# Changes to a minibinder against 2-C-methyl-D-erythritol 4-phosphate cytidylyltransferase

The target is 2-C-methyl-D-erythritol 4-phosphate cytidylyltransferase from Thermotogaceae.

Target sequence: MVYAIILAGGNSQRFKRRVPKQFIDLAGKPLLLWSLLTFSRIKDFKELIVVLPKGWFEFGKDTVLSHLEDERLQFVAGGSTRTDSLLKALAFVREKYGVKDEDIAVTHDAARPFVRSEHIVSSIKTCENCSAVTLALPVIDTIAICEKDRIVSLTDRRRTFVVQTPQTFKIKTFLELFERLTEEQRSALTDATGVFVMNNVPVSILEGDPRNIKVTTQLDLVMAEAIARSLSE

Starting binder: MTRRRRLRLYNPRTGEERVIDVDVDDDNTAPVDPREVDPSHLLARITDPDDDGDDDDGWIPVLLQRDEDGRARLKLYEA

Co-folded model of the target and the binder:
């Protein structure tokens, strides 16, 4: 079975004038809907699991349902971290269906609106023959490793990549490897690939897309509006 | 069974604020004039008429919706 997991759980509780970025409008629809609509066109998924901030859960559910009617939609409340949110979605799958050796999760950041369906499909097919795969692109800029306010070393740009989503993996393998991590290792995780890397399990790379940006700032929204316009041409 | 409320709406994309008066039904929705409410008005605060302060407390999510008849309604997500 293949499951889609859309991670939109950031900023779980806010009573101030801050709205989680996944709900902000991008060219006529909420940011999270862009990728979710692309995922919804793929028939391979048993479930489309949307992880929403706990404090915005009913709002987020209504937002999605006002734009998308799909029987596979499932809504899960997120945790305090991205990893906690991912684990809550995987727990939902395990509780409802169990987990077999061949079962695959395709995980995606809701803040990446411009994922292409061909990349999603390729990540599923690649993961049939490996434990994990991620989209990635070689870095363009020089990347430095720093301590405090000082450069300690530079990376080899030919071997340095920016990681994107989707990140796709065998669920049972992910859960087994996660259990082996120390609390210190778990707290250092920034994405799903870290679980495999920390256990010396290979992660395959698929070539990413420069337009598959992560929208985090107001400037990113301006850029995303321009990208959205160019795609409709 | 409606409750008359004054709402200060907030658009996080633009920073624009707007004050409207609405009749909130038992299901926490209110009819609105679609010329007064933008889909990007995502927060509201129930205000007194004289409240001009910058108050970060009391903001609730709101969502502009269409009912079965196509009429614009605002849903309030009170805690």
């Amino acid at each position: 079975m293949v499951y889609a997991i859309i991670l939109a759980g950031g900023n779980s509780q806010r009573f101030k004038r801050r709205v989680p970025k996944q709900f902000i409008d991008l060219a006529g629809k909420p940011l999270l809907l862009w990728s979710l609509l692309t995922f919804s066109r793929i028939k391979d998924f048993k479930e489309l699991i949307v992880v929403l901030p706990k404090g915005w859960f009913e709002f987020g559910k209504d937002t999605v349902l006002s734009h998308l009617e799909d029987e596979r939609l499932q809504f899960v409340a997120g945790g305090s971290t991205r990893t906690d949110s991912l684990l809550k979605a995987l727990a939902f799958v395990r509780e409802k269906y169990g987990v077999k050796d061949e079962d695959i999760a395709v995980t995606h950041d809701a803040a990446r609106p411009f994922v292409r369906s061909e990349h999603i499909v390729s990540s599923i097919k690649t993961c049939e023959n490996c434990s994990a795969v991620t989209l990635a692109l070689p870095v363009i800029d020089t990347i430095a490793i720093c301590e405090k306010d000082r450069i300690v070393s530079l990376t080899d740009r030919r071997r340095t990549f920016v990681v994107q989503t989707p990140q796709t993996f065998k669920i049972k393998t992910f859960l087994e490897l996660f259990e082996r991590l120390t609390e210190e290792q778990r707290s250092a995780l920034t994405d799903a690939t870290g679980v495999f890397v920390m256990n010396n399990v290979p992660v395959s790379i698929l070539e990413g897309d420069p337009r598959n940006i992560k929208v985090t700032t107001q400037l990113d929204l301006v850029m995303a509006e321009a990208i959205a316009r160019s795609l409709s041409e | 069974m409606t409750r008359r409320r004054r709402l200060r709406l907030y658009n996080p994309r633009t920073g624009e604020e707007r004050v409207i008066d609405v009749d909130v039904d038992d299901d926490n929705t209110a009819p609105v004039d679609p010329r007064e409410v933008d889909p990007s008005h995502l927060l509201a605060r129930i205000t007194d008429p004289d409240d001009d302060g910058d108050d970060d407390d009391g903001w609730i999510p709101v969502l502009l919706q269409r009912d079965e008849d196509g009429r614009a309604r605002l849903k309030l997500y009170e805690a």

All structures and binding outcomes described here are computed, not measured.

## Candidate 1: Lys13, Phe42, Ile61 and Pro63

The binder receives lysine in place of Arg13, phenylalanine in place of Leu42, isoleucine in place of Pro61 and proline in place of Leu63, and the prediction is far poorer binding. Originally, Arg13 forms a salt bridge with target Asp25, while the others contact target Val19, Trp56, Phe59 and Asp62. No reliable pose emerges. Proline, lacking a backbone NH, may disrupt the strand at position 63, but its effect is not isolated.

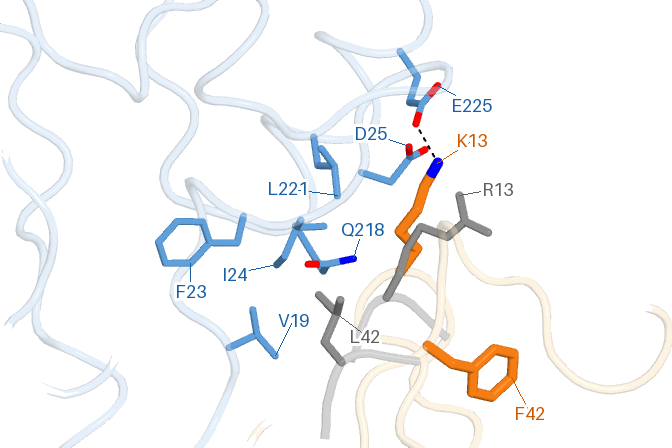
Lysine in place of Arg13 and phenylalanine in place of Leu42, with old side chains gray, new ones orange and target residues, including Val19 and Asp25, blue. In every panel, a dashed line is a polar contact in that particular model; only those that persist from model to model count as bonds in the text.

## Candidate 2: proline in place of Tyr77

With proline in place of Tyr77, the binder is expected to bind far less tightly. This loop tyrosine lies against target Glu58, Phe59 and Asp62 and hydrogen-bonds to the aspartate. Proline has neither an aromatic ring nor a hydroxyl, which may explain why the binder can no longer be placed confidently.

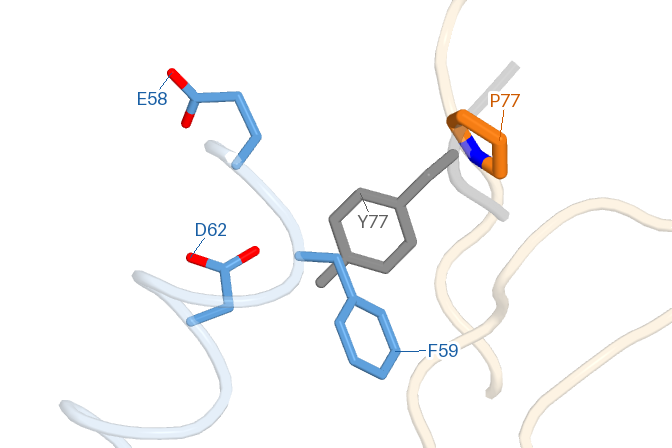
Proline in place of Tyr77, laid onto the earlier pose beside target Glu58, Phe59 and Asp62.

## Candidate 3: Glu56, Leu58, Ser61 and His65

The variant with glutamate in place of Asp56, leucine in place of Gly58, serine in place of Pro61 and histidine in place of Gln65 is predicted to bind much worse. In the current lead, Asp56 contacts target Lys16, Pro61 rests on target Trp56 and Phe59, and the others only graze the surface. The new pose is uncertain. Polar serine may suit those aromatic rings poorly, or the loop may need glycine's flexibility.

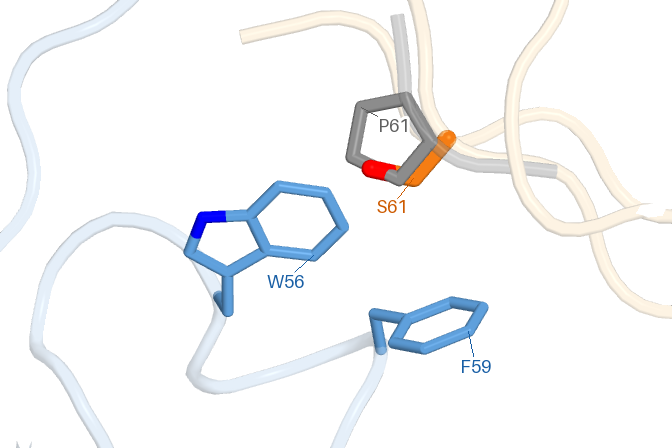
Serine in place of Pro61, with target Trp56 and Phe59.

## Candidate 4: Arg17, Ala57, Glu63 and Tyr65

For arginine in place of Glu17, alanine in place of Asp57, glutamate in place of Leu63 and tyrosine in place of Gln65, the computed result is far poorer binding. Binder Glu17 originally pairs with target Arg17, and Leu63 lies against target Phe59 and Asp62. Both replacements would bring like charges together, although without a dependable pose or separate changes, repulsion remains an inference.

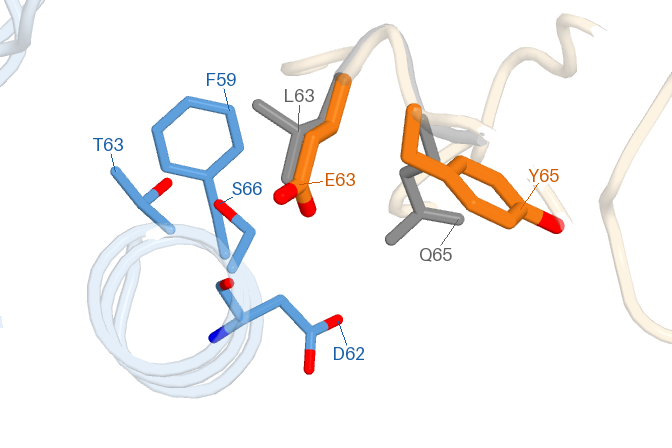
Glutamate in place of Leu63 and tyrosine in place of Gln65, laid onto the earlier pose near target Phe59, Asp62 and Ser66.

## Candidate 5: Phe43, Asn61, Phe63 and Met65

With phenylalanine in place of both Leu43 and Leu63, asparagine in place of Pro61 and methionine in place of Gln65, much weaker binding is expected. Leu43 normally contacts target Arg17, Val19 and Trp56, while Pro61 and Leu63 extend the packing across target Phe59. The model finds no convincing arrangement. Larger rings and a polar amide may together spoil this largely nonpolar fit.

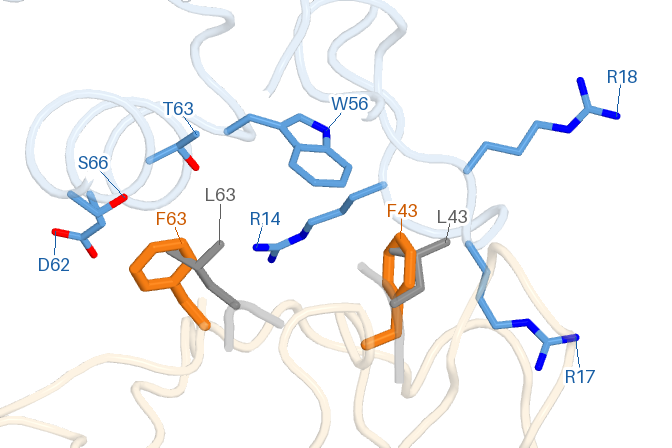
Phenylalanine in place of Leu43 and Leu63, with target residues including Arg17, Trp56 and Asp62.

## Candidate 6: Ile17, Ser35, Asp49 and Arg69

The variant with isoleucine in place of Glu17, serine in place of Arg35, aspartate in place of Pro49 and arginine in place of Asp69 is predicted to bind about as well as the current lead. Isoleucine only brushes target Arg17, and the other positions make no lasting target contact before or after. The lost salt bridge thus seems dispensable here, although a new hydrogen bond from binder Arg13 to the backbone of target Asp25 might compensate.

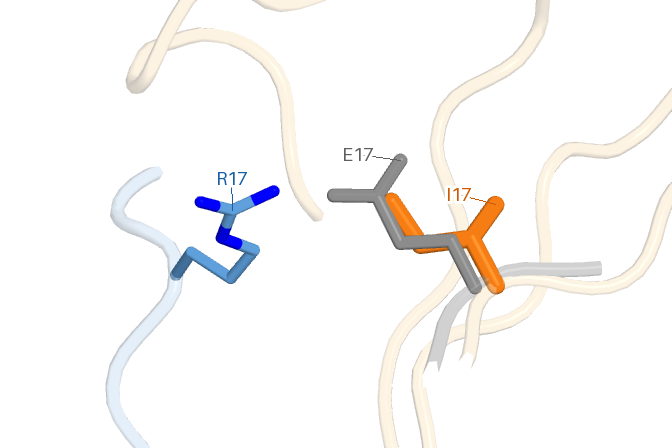
Isoleucine in place of Glu17, with target Arg17.

## Candidate 7: alanine in place of Val62

The prediction for alanine in place of binder Val62 is essentially unaffected binding. Either strand residue only skims target Phe59, so shortening the side chain probably costs little. Binder Arg13 gains a hydrogen bond to the backbone of target Asp25, and Leu42 reaches target Phe23, without evident benefit.

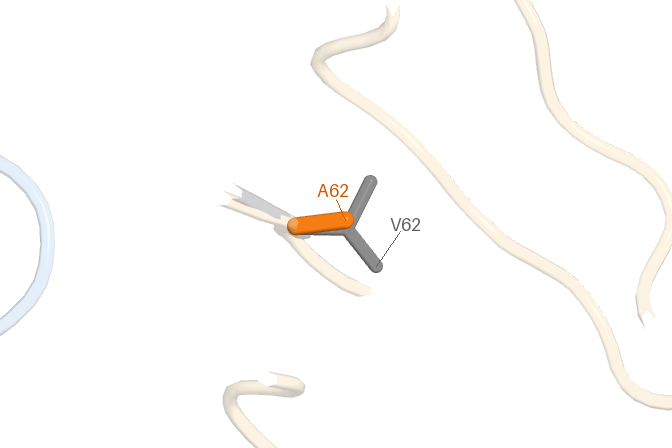
Alanine in place of Val62, with no target residue close enough to draw.

## Candidate 8: tryptophan in place of Glu17

With tryptophan in place of Glu17, the binder is expected to bind far less tightly. Tryptophan makes no stable target contact, and target Arg17 pairs with binder Asp56 instead. Since the isoleucine-bearing candidate tolerates losing the original salt bridge, the indole's bulk is a likelier cause than lost charge alone.

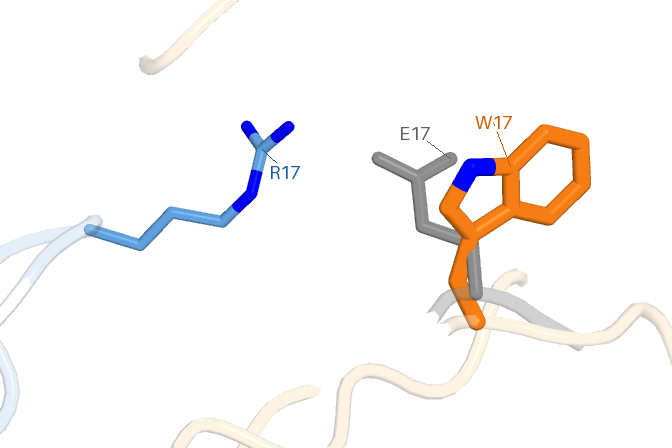
Tryptophan in place of Glu17, with target Arg17.

## Candidate 9: glutamine in place of Tyr77

The variant with glutamine in place of Tyr77 is predicted to bind much worse. Its position on the target is unresolved. Glutamine can form hydrogen bonds but, like proline, cannot reproduce tyrosine's broad face against target Glu58, Phe59 and Asp62. Both results suggest that the ring matters, perhaps also by positioning the hydroxyl.

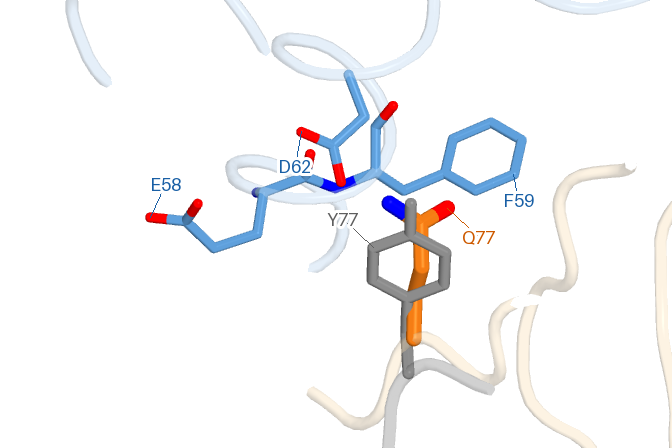
Glutamine in place of Tyr77, laid onto the earlier pose beside target Glu58, Phe59 and Asp62.

## Candidate 10: proline in place of Asp57

For proline in place of Asp57, the computed result is little change in binding. Aspartate hardly reaches target Phe15, whereas proline's nonpolar ring settles against it. Binder Arg13 again bonds to the backbone of target Asp25. These additions apparently contribute little overall.

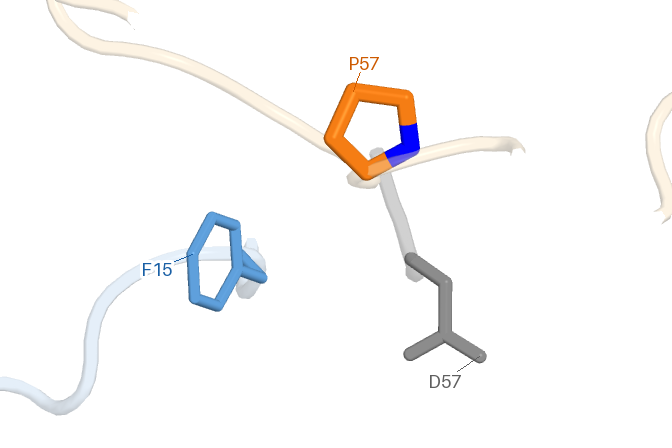
Proline in place of Asp57 near target Phe15, with the old binder laid onto the new pose.

## Candidate 11: serine in place of Leu42

With serine in place of Leu42, much weaker binding is expected. Leucine extends from its strand to target Val19, but serine holds no persistent contact, and binder Pro12 also loses its packing against target Ile24. A short polar side chain probably leaves this hydrophobic patch poorly covered.

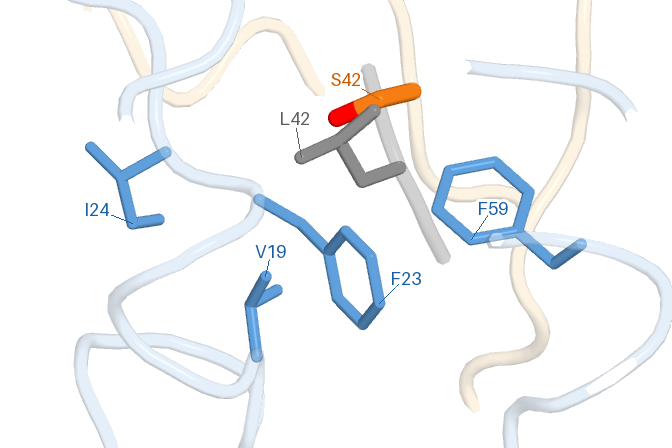
Serine in place of Leu42, with target Val19, Phe23, Ile24 and Phe59.

## Candidate 12: glutamate in place of Gln65

The variant with glutamate in place of Gln65 is predicted to bind about equally well. A glancing contact with target Asp62 becomes a close approach of negative charges. This position may be peripheral enough to tolerate it, or binder Arg13 may compensate through new contacts with target Glu225 and the Asp25 backbone. The starting design remains the current lead.

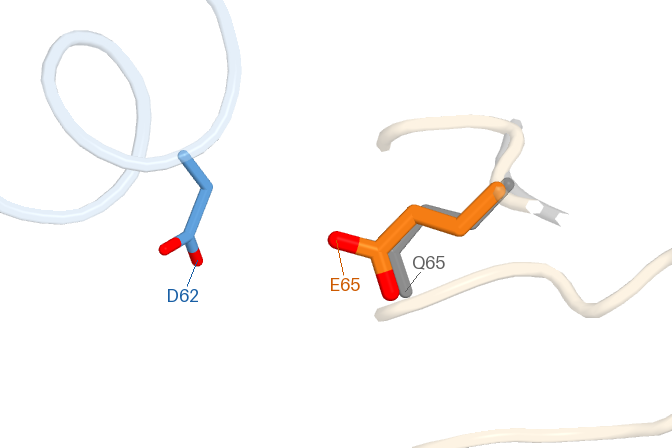
Glutamate in place of Gln65, with target Asp62.

## Candidate 13: Ala12, Lys42, Leu54 and Leu65

For alanine in place of Pro12, lysine in place of Leu42 and leucine in place of both Asp54 and Gln65, the prediction is improved binding. Lys42 retains the packing against target Val19, adding a hydrogen bond to the backbone of target Phe23 and a salt bridge with target Asp25. Unlike serine, lysine offers a long hydrocarbon stem beneath its polar tip. Binder Ser40 also gains a hydrogen bond to target Asp25.

Ala12 touches target Val19 and Ile24 more lightly than proline does, position 54 still lacks a lasting contact, and Leu65 grazes target Ser66 rather than Asp62. Lys42 is a plausible contributor, but no change can be credited alone. All four are carried forward in the current lead.

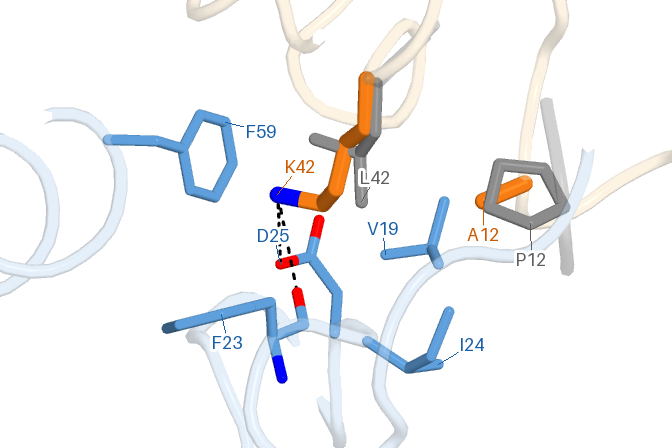
Lysine in place of Leu42 and alanine in place of Pro12, with target residues including Val19, Phe23, Ile24 and Asp25.

## Candidate 14: isoleucine in place of Leu43

With isoleucine in place of Leu43, the binder is expected to bind more tightly. Isoleucine keeps leucine's contacts with target Arg17, Val19 and Trp56 but gives up Arg18, while binder Ala12 now sits against target Val19. Its β-branched shape favors strands and may improve the local fit. The change joins the current lead.

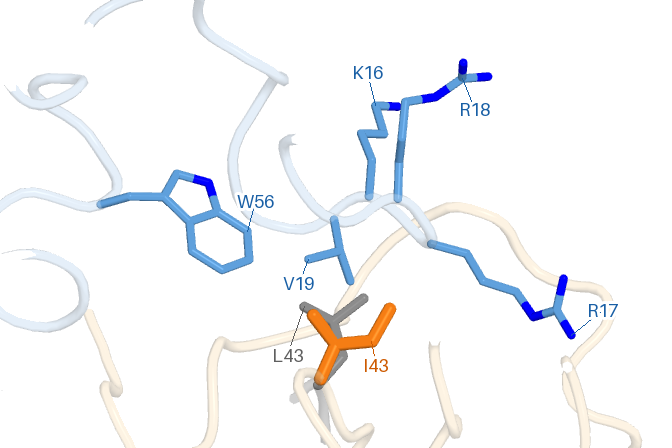
Isoleucine in place of Leu43, with target residues including Arg17, Arg18, Val19 and Trp56.

## Candidate 15: Tyr17, Lys39, Val43 and Phe79

The variant with tyrosine in place of Glu17, lysine in place of Pro39, valine in place of Ile43 and phenylalanine in place of Ala79 is predicted to bind much worse. Tyr17 trades the salt bridge with target Arg17 for packing and a hydrogen bond, Lys39 bonds to the backbone of target Gly28, and Val43 keeps isoleucine's partners. However, Phe79 loses alanine's contact with target Phe15 and merely brushes Gly55, while binder Ala12 loosens from target Val19. These losses may outweigh the gains, but the cause is not isolated.

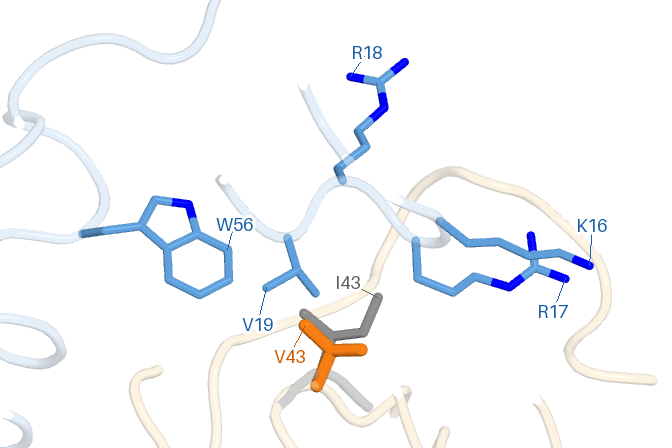
Valine in place of Ile43, with target residues including Arg17, Val19 and Trp56.

## Candidate 16: tryptophan in place of Glu17

For tryptophan in place of Glu17, now made in candidate 14, the computed result is poorer binding. The salt bridge with target Arg17 again disappears, and the indole finds no steady partner. The penalty is smaller than in candidate 8, but again suggests that a large ring fits poorly here.

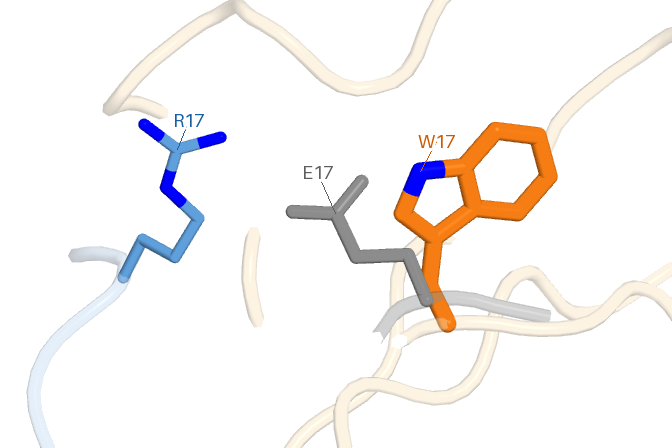
Tryptophan in place of Glu17, shown with target Arg17.

## The resulting design: Ala12, Lys42, Ile43, Leu54 and Leu65

Candidate 14 is the best design overall, with a confidently modelled interface and better predicted binding than the start.

Final binder: MTRRRRLRLYNARTGEERVIDVDVDDDNTAPVDPREVDPSHKIARITDPDDDGLDDDGWIPVLLLRDEDGRARLKLYEA

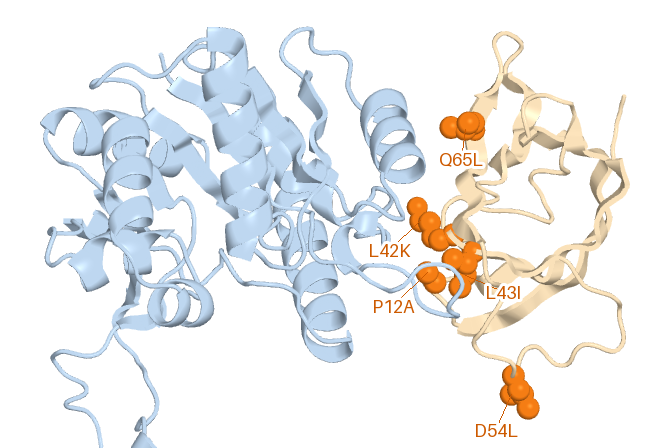
The final complex, with the target pale blue, the binder pale orange and side chains that differ from the start as orange spheres.

The predictions favor aliphatic packing bordered by complementary charges. Binder position 42 appears to need enough length to reach target Val19, and lysine also engages target Asp25 and the Phe23 backbone. At position 43, isoleucine is preferred to leucine against target Arg17, Val19 and Trp56. Tyr77 is best retained against the target helix bearing Glu58, Phe59 and Asp62.

The favored model also keeps Pro61 and Leu63 on target Phe59, Lys75 paired with target Asp62, and the loop from Asp56 to Trp59 along target Phe15, Lys16 and Arg17, although most of these positions are not tested singly. The predictions argue against serine at 42, tryptophan at 17 and removing the aromatic ring at 77. Less certainly, because the changes come in groups, they also discourage replacing Pro61 and Leu63.